# A nanobody against the sulfur carrier ThiS

ThiS is a small sulfur-carrier protein of thiamine biosynthesis, and the version studied here came from Polyangiaceae. The site was a face of short strands and their connecting loops, extending toward the C-terminal tail.

Target: MVVIELYGVARLRAGHDHVEVEASSLGEAIQALGARCPALSPHVVEGPRLSPSYLVAVNGRHLTADPDTPLAEGDVVVLLSADAGG

Starting nanobody: QVQLQESGGGLVAAGGSLRLSCAASGNIDSISITGWYRQAPGKERELVASISPDGDTDYADSVKGRFTISRDNAKNTVYLAMASLKPEDTAVYYCAALEFRGGGGYGRYESVSQYWGQGTQVTVSS

Residues are numbered sequentially along each chain, without an antibody numbering scheme. All structures and changes in binding were predicted by computation, and none was confirmed by measurement.

At the start, CDR1 and CDR2 met target G60 through L63, CDR3 ran past target E5, Y7, V78 and L80, and the framework covered target L55. Each variant was compared with the parent, meaning the best design up to that point.

## CDR3 and the target's first strand

Y109→M replaced a CDR3 tyrosine that lay against target Y7 and V78 and hydrogen-bonded to Y7 through its backbone. The mutation was predicted to render the binder less potent. No reliable complex emerged, which suggested that a flexible chain could not substitute for the flat ring.

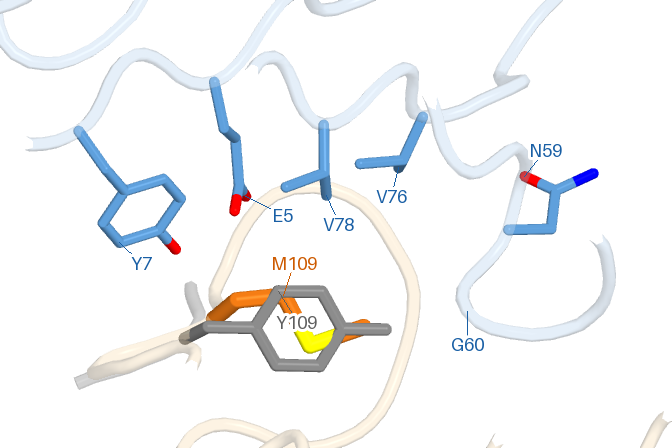
Y109→M near target E5, Y7 and V78, with the old side chain gray, the new one orange and target residues blue. Only one of the repeated predictions is pictured each time, with dashes for its possible hydrogen bonds; a bond that most other predictions lack is treated as absent in the text.

In G102→P + Y106→D + Q114→I, the glycine had no lasting contact and the tyrosine grazed target E5 and V76. The glutamine had touched target L55, L80, A82 and D83, bonding to the backbone of S81 and D83. This form was predicted to perform on a par with the parent, which stayed. The pose shifted, with binder I114 among target L55, L63 and L80 and binder D106 near the like-charged target D17. Gains and losses may have cancelled.

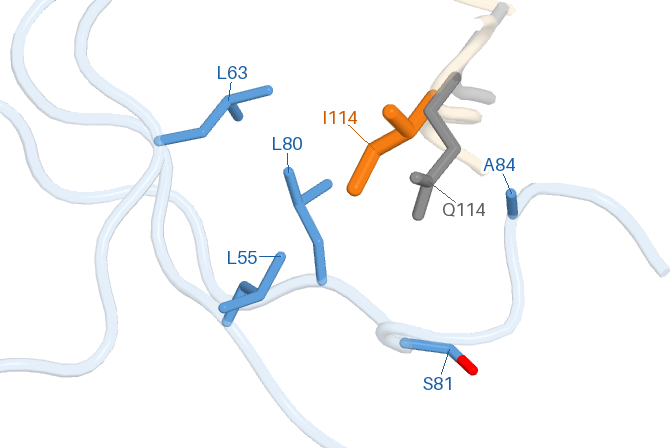
Q114→I among target L55, L63 and L80, with the old binder laid onto the new pose.

D56→N + Y106→P + G107→P changed a CDR2 aspartate without a steady partner, the same tyrosine, and a glycine that brushed target E5. It was worth a look because it plainly improved predicted binding, and it became the parent. Binder P106 rested on target H18 and P107 on target E5 and D17, while binder Y109 gained a backbone bond to E5. The prolines may have stiffened the loop in a useful shape, though no mutation was isolated.

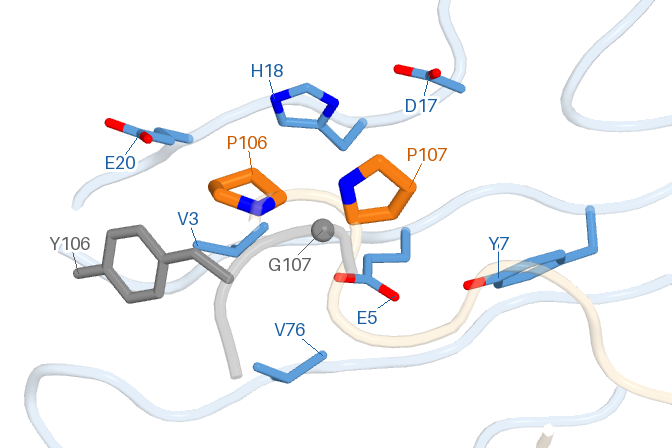
Y106→P and G107→P beside target E5, D17 and H18.

S32→N + P107→Y altered a CDR1 serine that skimmed target G60 and the proline lying on target E5 and D17. With both put in, predicted affinity fell sharply. Binder Y107 hydrogen-bonded to target H18, but P106 lost its hold there, and the salt bridge from binder D54 to target R61 disappeared. N32 still only skimmed target G60. Either mutation could have been responsible.

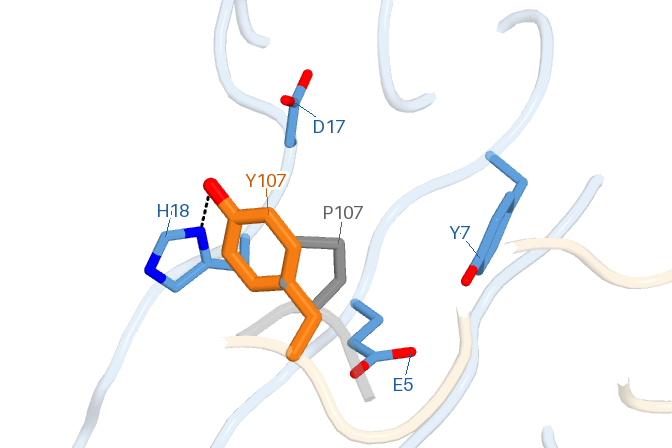
P107→Y near target E5, Y7, D17 and H18.

Y109→I removed a tyrosine that now touched target G60 and V78 and bonded to the N59 backbone, besides its own backbone bonds to target E5 and Y7. Its predicted binding was judged far worse than the parent's. The complex could not be modelled with confidence. Hydrophobicity alone was apparently insufficient, and the ring may have positioned the backbone for bonding.

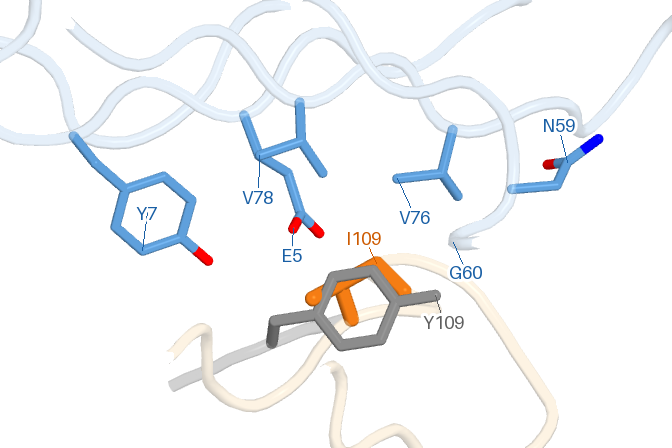
Y109→I near target E5, Y7, N59, G60 and V78.

## Around target G60 and R61

P53→S exchanged a CDR2 proline that only grazed target R61. Predicted engagement improved, and the serine was carried forward. It made no steady contact itself, but binder D54 settled against target R61 and binder N56 bonded to that residue's backbone, while binder Q114 loosened at the target's tail. Releasing the proline's constraint probably let its neighbours fit better.

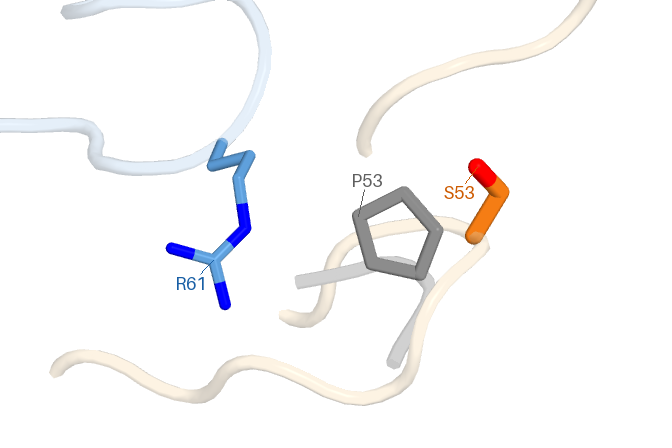
P53→S beside target R61.

F100→L shrank a CDR3 side chain that sat against target A57, G60 and V78. This rendered the binder more potent in the prediction, giving a new parent. The leucine only lightly touched target G60 and V78, and binder D58 and L98 lost contacts with target L63. The contacts did not explain the gain, though the ring may have been crowded.

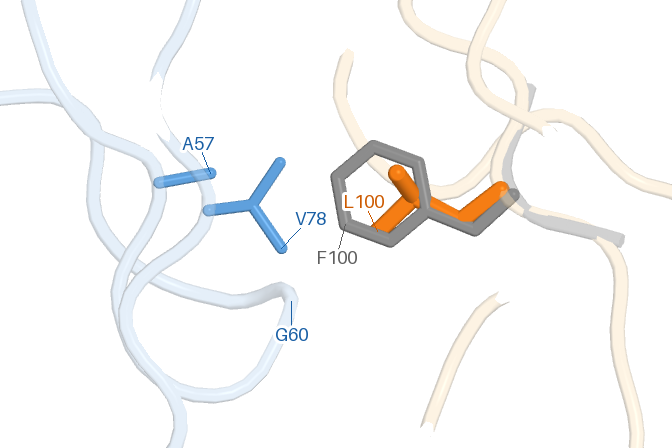
F100→L near target A57, G60 and V78.

S32→Y + N56→D + L100→Y changed two binder residues at the fringe of target G60, plus the asparagine that bonded to the target's R61 backbone and to H62. This form was predicted to perform far worse than the parent, and no dependable pose was found. Two large rings may have crowded the surface around target G60, but the asparagine's loss could also have mattered.

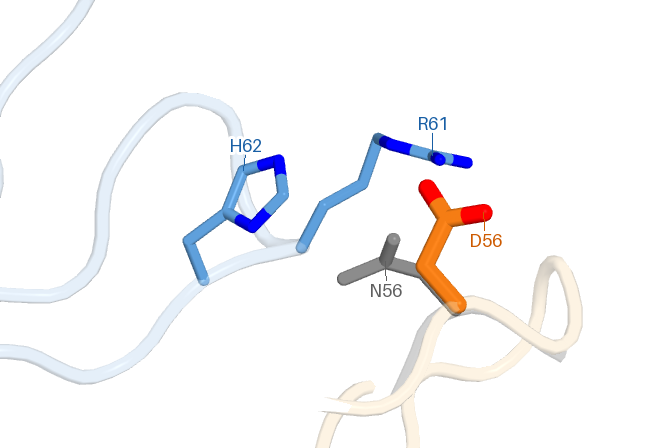
N56→D near target R61 and H62, with the variant laid onto the earlier design's pose.

S32→G stripped the side chain from the serine that skimmed target G60. It was instructive because it severely impaired predicted binding. The glycine touched just as lightly, yet binder N56 lost target R61 and binder L98 lost target L80, despite new contacts at target L63 and T64. The serine probably helped shape CDR1, and a glycine may have left the loop too loose.

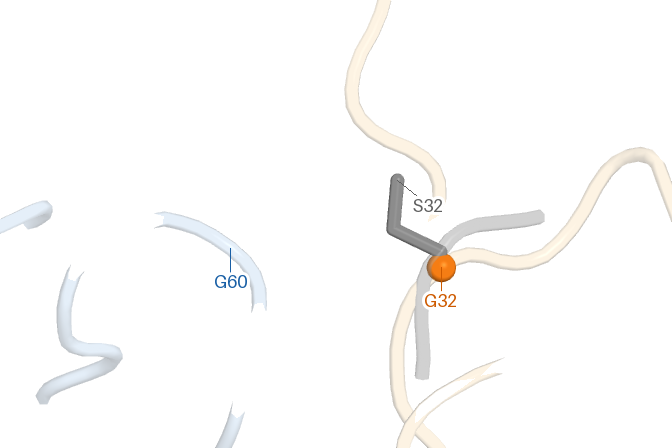
S32→G beside target G60.

S32→T + D54→G changed that serine along with the aspartate salt-bridged to target R61. With these in the binder, predicted affinity held, and the parent stayed. Binder T32 sat more fully against target G60, while G54 made no lasting contact. Threonine may have preserved the serine's role, and the salt bridge looked dispensable, unless the two effects offset each other.

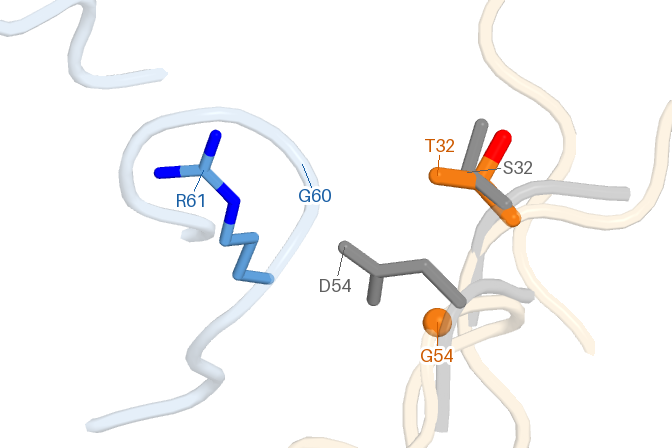
S32→T and D54→G near target G60 and R61.

## Along the CDR3 loop

I28→T + P106→Y + P107→Y replaced a CDR1 isoleucine with no steady contact and the prolines lying on target H18, E5 and D17. Predicted binding was judged worse than the parent's. Both tyrosines reached target H18 and binder Y107 also touched target E5, while T28 stayed clear. Since the loop still made contact, lost rigidity was a plausible cause.

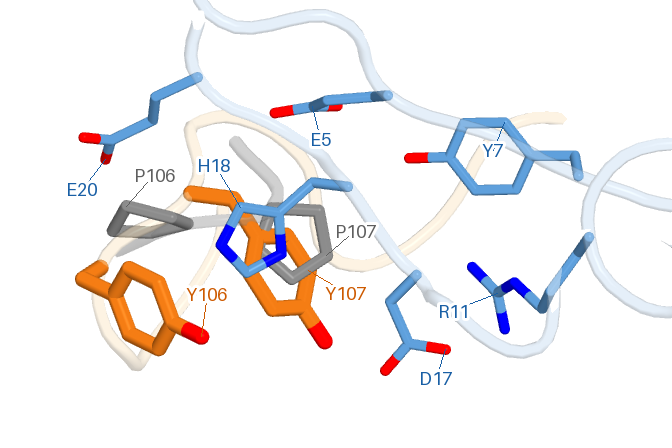
P106→Y and P107→Y near target E5, D17 and H18.

I28→T + G102→P involved two binder positions that had no regular partner on the target. Predicted engagement was comparable to the parent's, and neither mutation was kept. The new residues also stayed clear of the target. That tolerance pointed to the tyrosines as the likelier problem in the preceding variant.

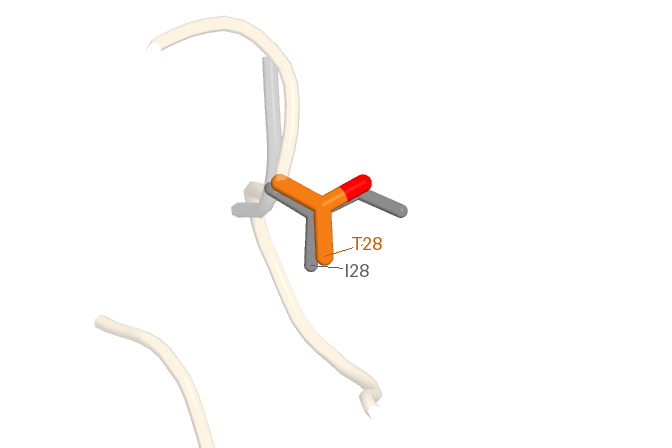
I28→T, with no target residue close enough to be drawn.

E99→V + G102→P likewise changed two residues without steady target contacts, both in CDR3. The pair rendered the binder more potent in the prediction and became the parent. Neither new residue gained a contact, so the interface offered no explanation. G102→P had appeared in two neutral variants, hinting at a role for the valine, perhaps through loop shape or removal of charge, but it was never tested alone.

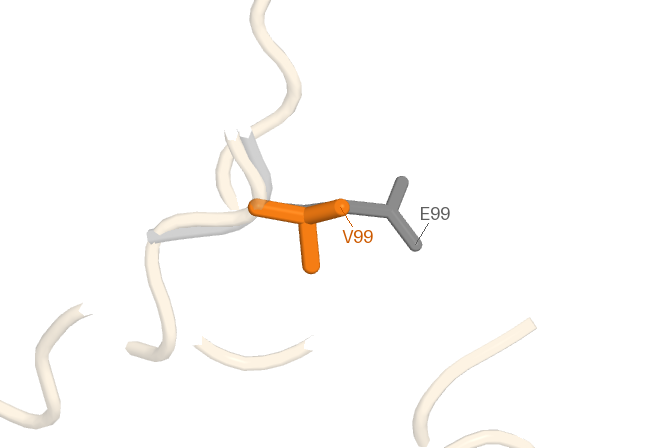
E99→V, with no target residue close enough to be drawn.

Y109→T shortened the residue that leaned on target V78 and made backbone bonds to target E5 and Y7. This form was predicted to perform far worse than the parent. The threonine merely brushed target Y7 and R11, and binder P106, R108 and V112 lost contacts with target H18, E5 and V78, respectively. The ring seemed to anchor this whole stretch.

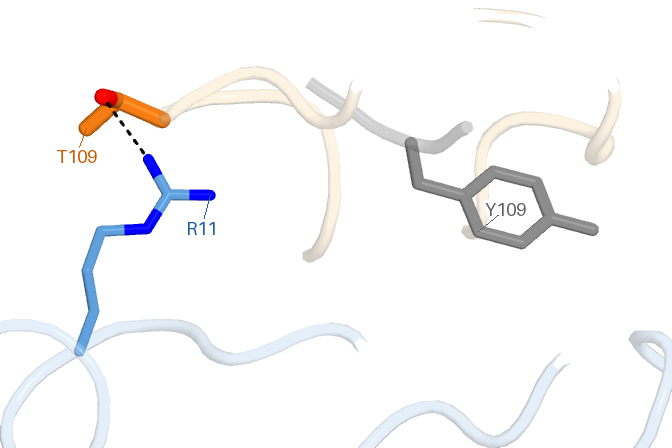
Y109→T near target R11, with the old binder laid onto the new pose.

S111→G trimmed a serine in light contact with target Y7. It was informative because it left predicted binding about where it was, and the parent stayed. The glycine kept that light contact, while binder Y109 gained target V76 and binder V112 lost target V78. The hydroxyl apparently contributed little.

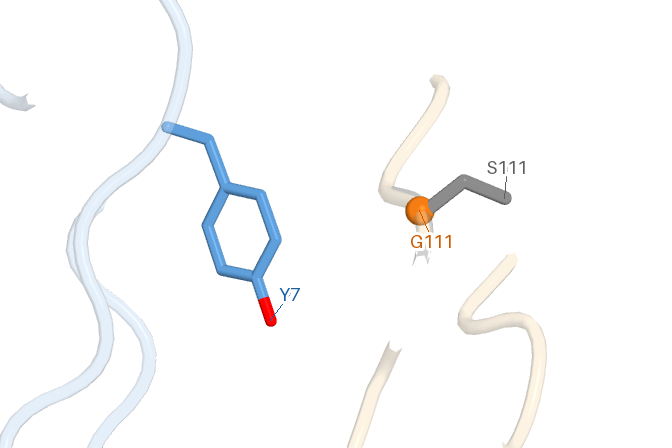
S111→G beside target Y7.

R108→K swapped an arginine that lay against target V76 and bonded through its backbone to target E5. With lysine in place, predicted affinity held, and the mutation was not adopted. Both contacts survived, as would be expected if they needed only the main chain and a long aliphatic stem.

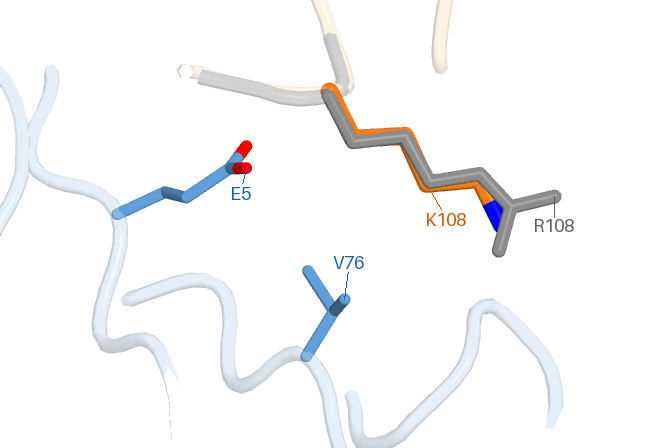
R108→K beside target E5 and V76.

## The L63 patch and the strand edge

I33→F enlarged the CDR1 residue seated against target G60, R61 and L63. Its predicted binding was judged worse than the parent's. The ring additionally reached target A57 and H62, but binder Y37 lost target L55 and binder V112 lost target V78. The extra bulk probably propped the surfaces apart elsewhere.

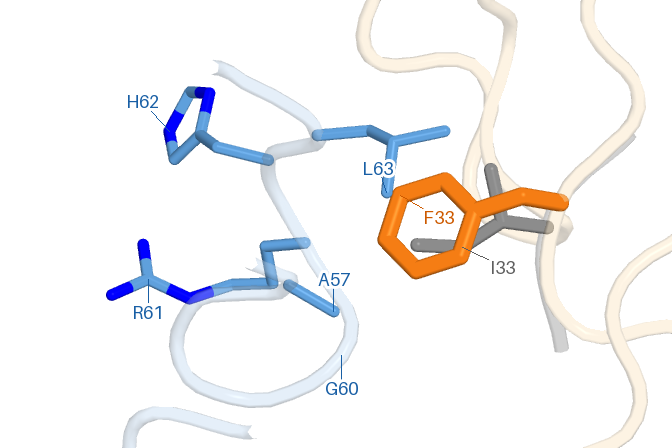
I33→F among target A57, G60, R61, H62 and L63.

D54→Y replaced the aspartate that lay against target R61 and formed a salt bridge with it. Predicted engagement was about unchanged, so the parent stayed. The tyrosine still rested on target R61, although binder N56 lost its hydrogen bonds to target R61 and H62. Together with the earlier glycine variant, this suggested that the charge pair was optional.

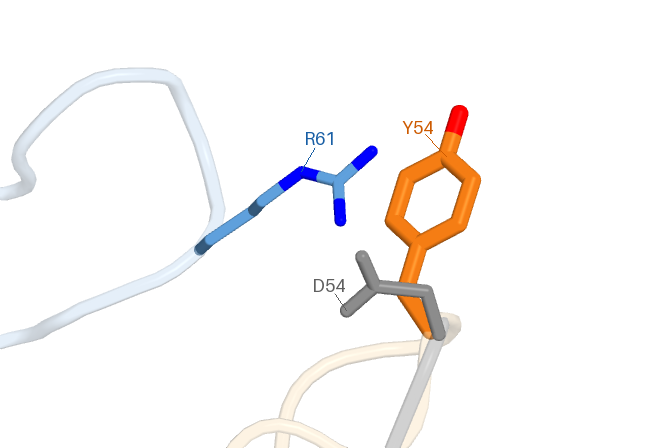
D54→Y beside target R61.

R108→N + Y109→L changed both residues whose backbones bonded to the target's first strand and which lay against target V76 and V78. The pair was predicted to render the binder far less potent. Binder N108 only grazed target Y7 and R11, L109 had no steady contact, and P106 and V112 lost contacts too. This fitted the other tyrosine replacements, although the asparagine may have contributed.

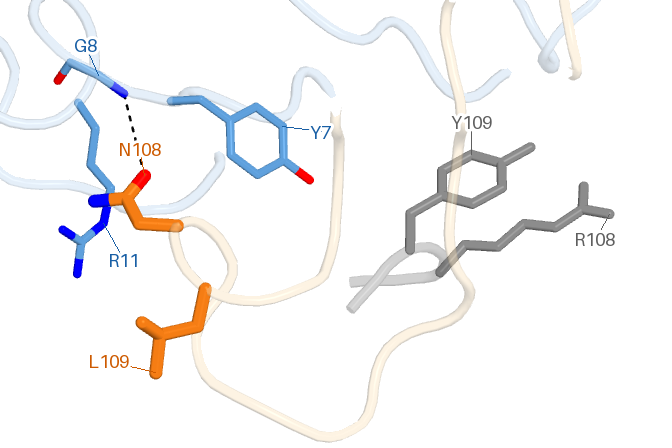
R108→N and Y109→L near target Y7, G8 and R11, with the old binder laid onto the new pose.

## What the ThiS surface favors

The best design carried P53→S + D56→N + E99→V + F100→L + G102→P + Y106→P + G107→P. It was predicted to bind far better than the start, with a confidently modelled interface.

Final nanobody: QVQLQESGGGLVAAGGSLRLSCAASGNIDSISITGWYRQAPGKERELVASISSDGNTDYADSVKGRFTISRDNAKNTVYLAMASLKPEDTAVYYCAALVLRPGGGPPRYESVSQYWGQGTQVTVSS

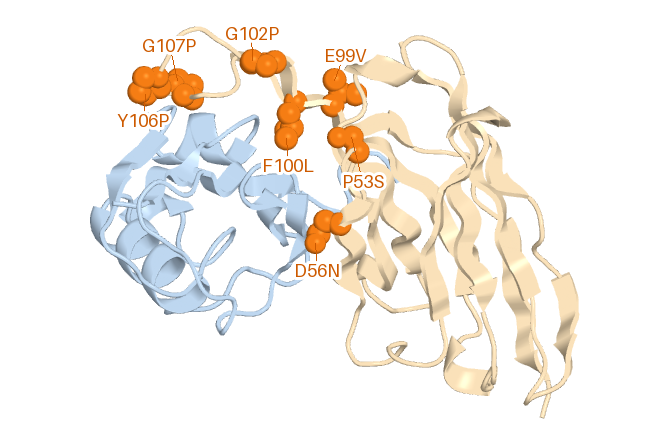
The whole final complex, with the target pale blue, the binder pale orange and side chains that differ from the start as orange spheres.

The predictions favored a CDR3 held along the target's first strand, with binder residues 108 and 109 making backbone bonds to target E5 and Y7. Binder 109 needed its tyrosine against target V78, since every smaller or aliphatic replacement fared worse. Binder 108 accepted either arginine or lysine, and prolines at 106 and 107 were preferred to tyrosines beside target E5, D17 and H18.

Around target G60 through L63, the predictions favored modest side chains: serine or possibly threonine at binder 32, isoleucine at 33, serine at 53 and leucine at 100. Binder N56 and D58 supplied hydrogen bonds there, while Y37, L47 and L98 covered the hydrophobic target residues L55, L63 and L80. Binder 54 and 111 were tolerant.

The changes to avoid were losing the tyrosine at binder 109, putting glycine at 32 and adding aromatic bulk near target G60. Extra contacts did not reliably improve predicted binding, and this surface seemed to reward well-shaped loops more than large side chains.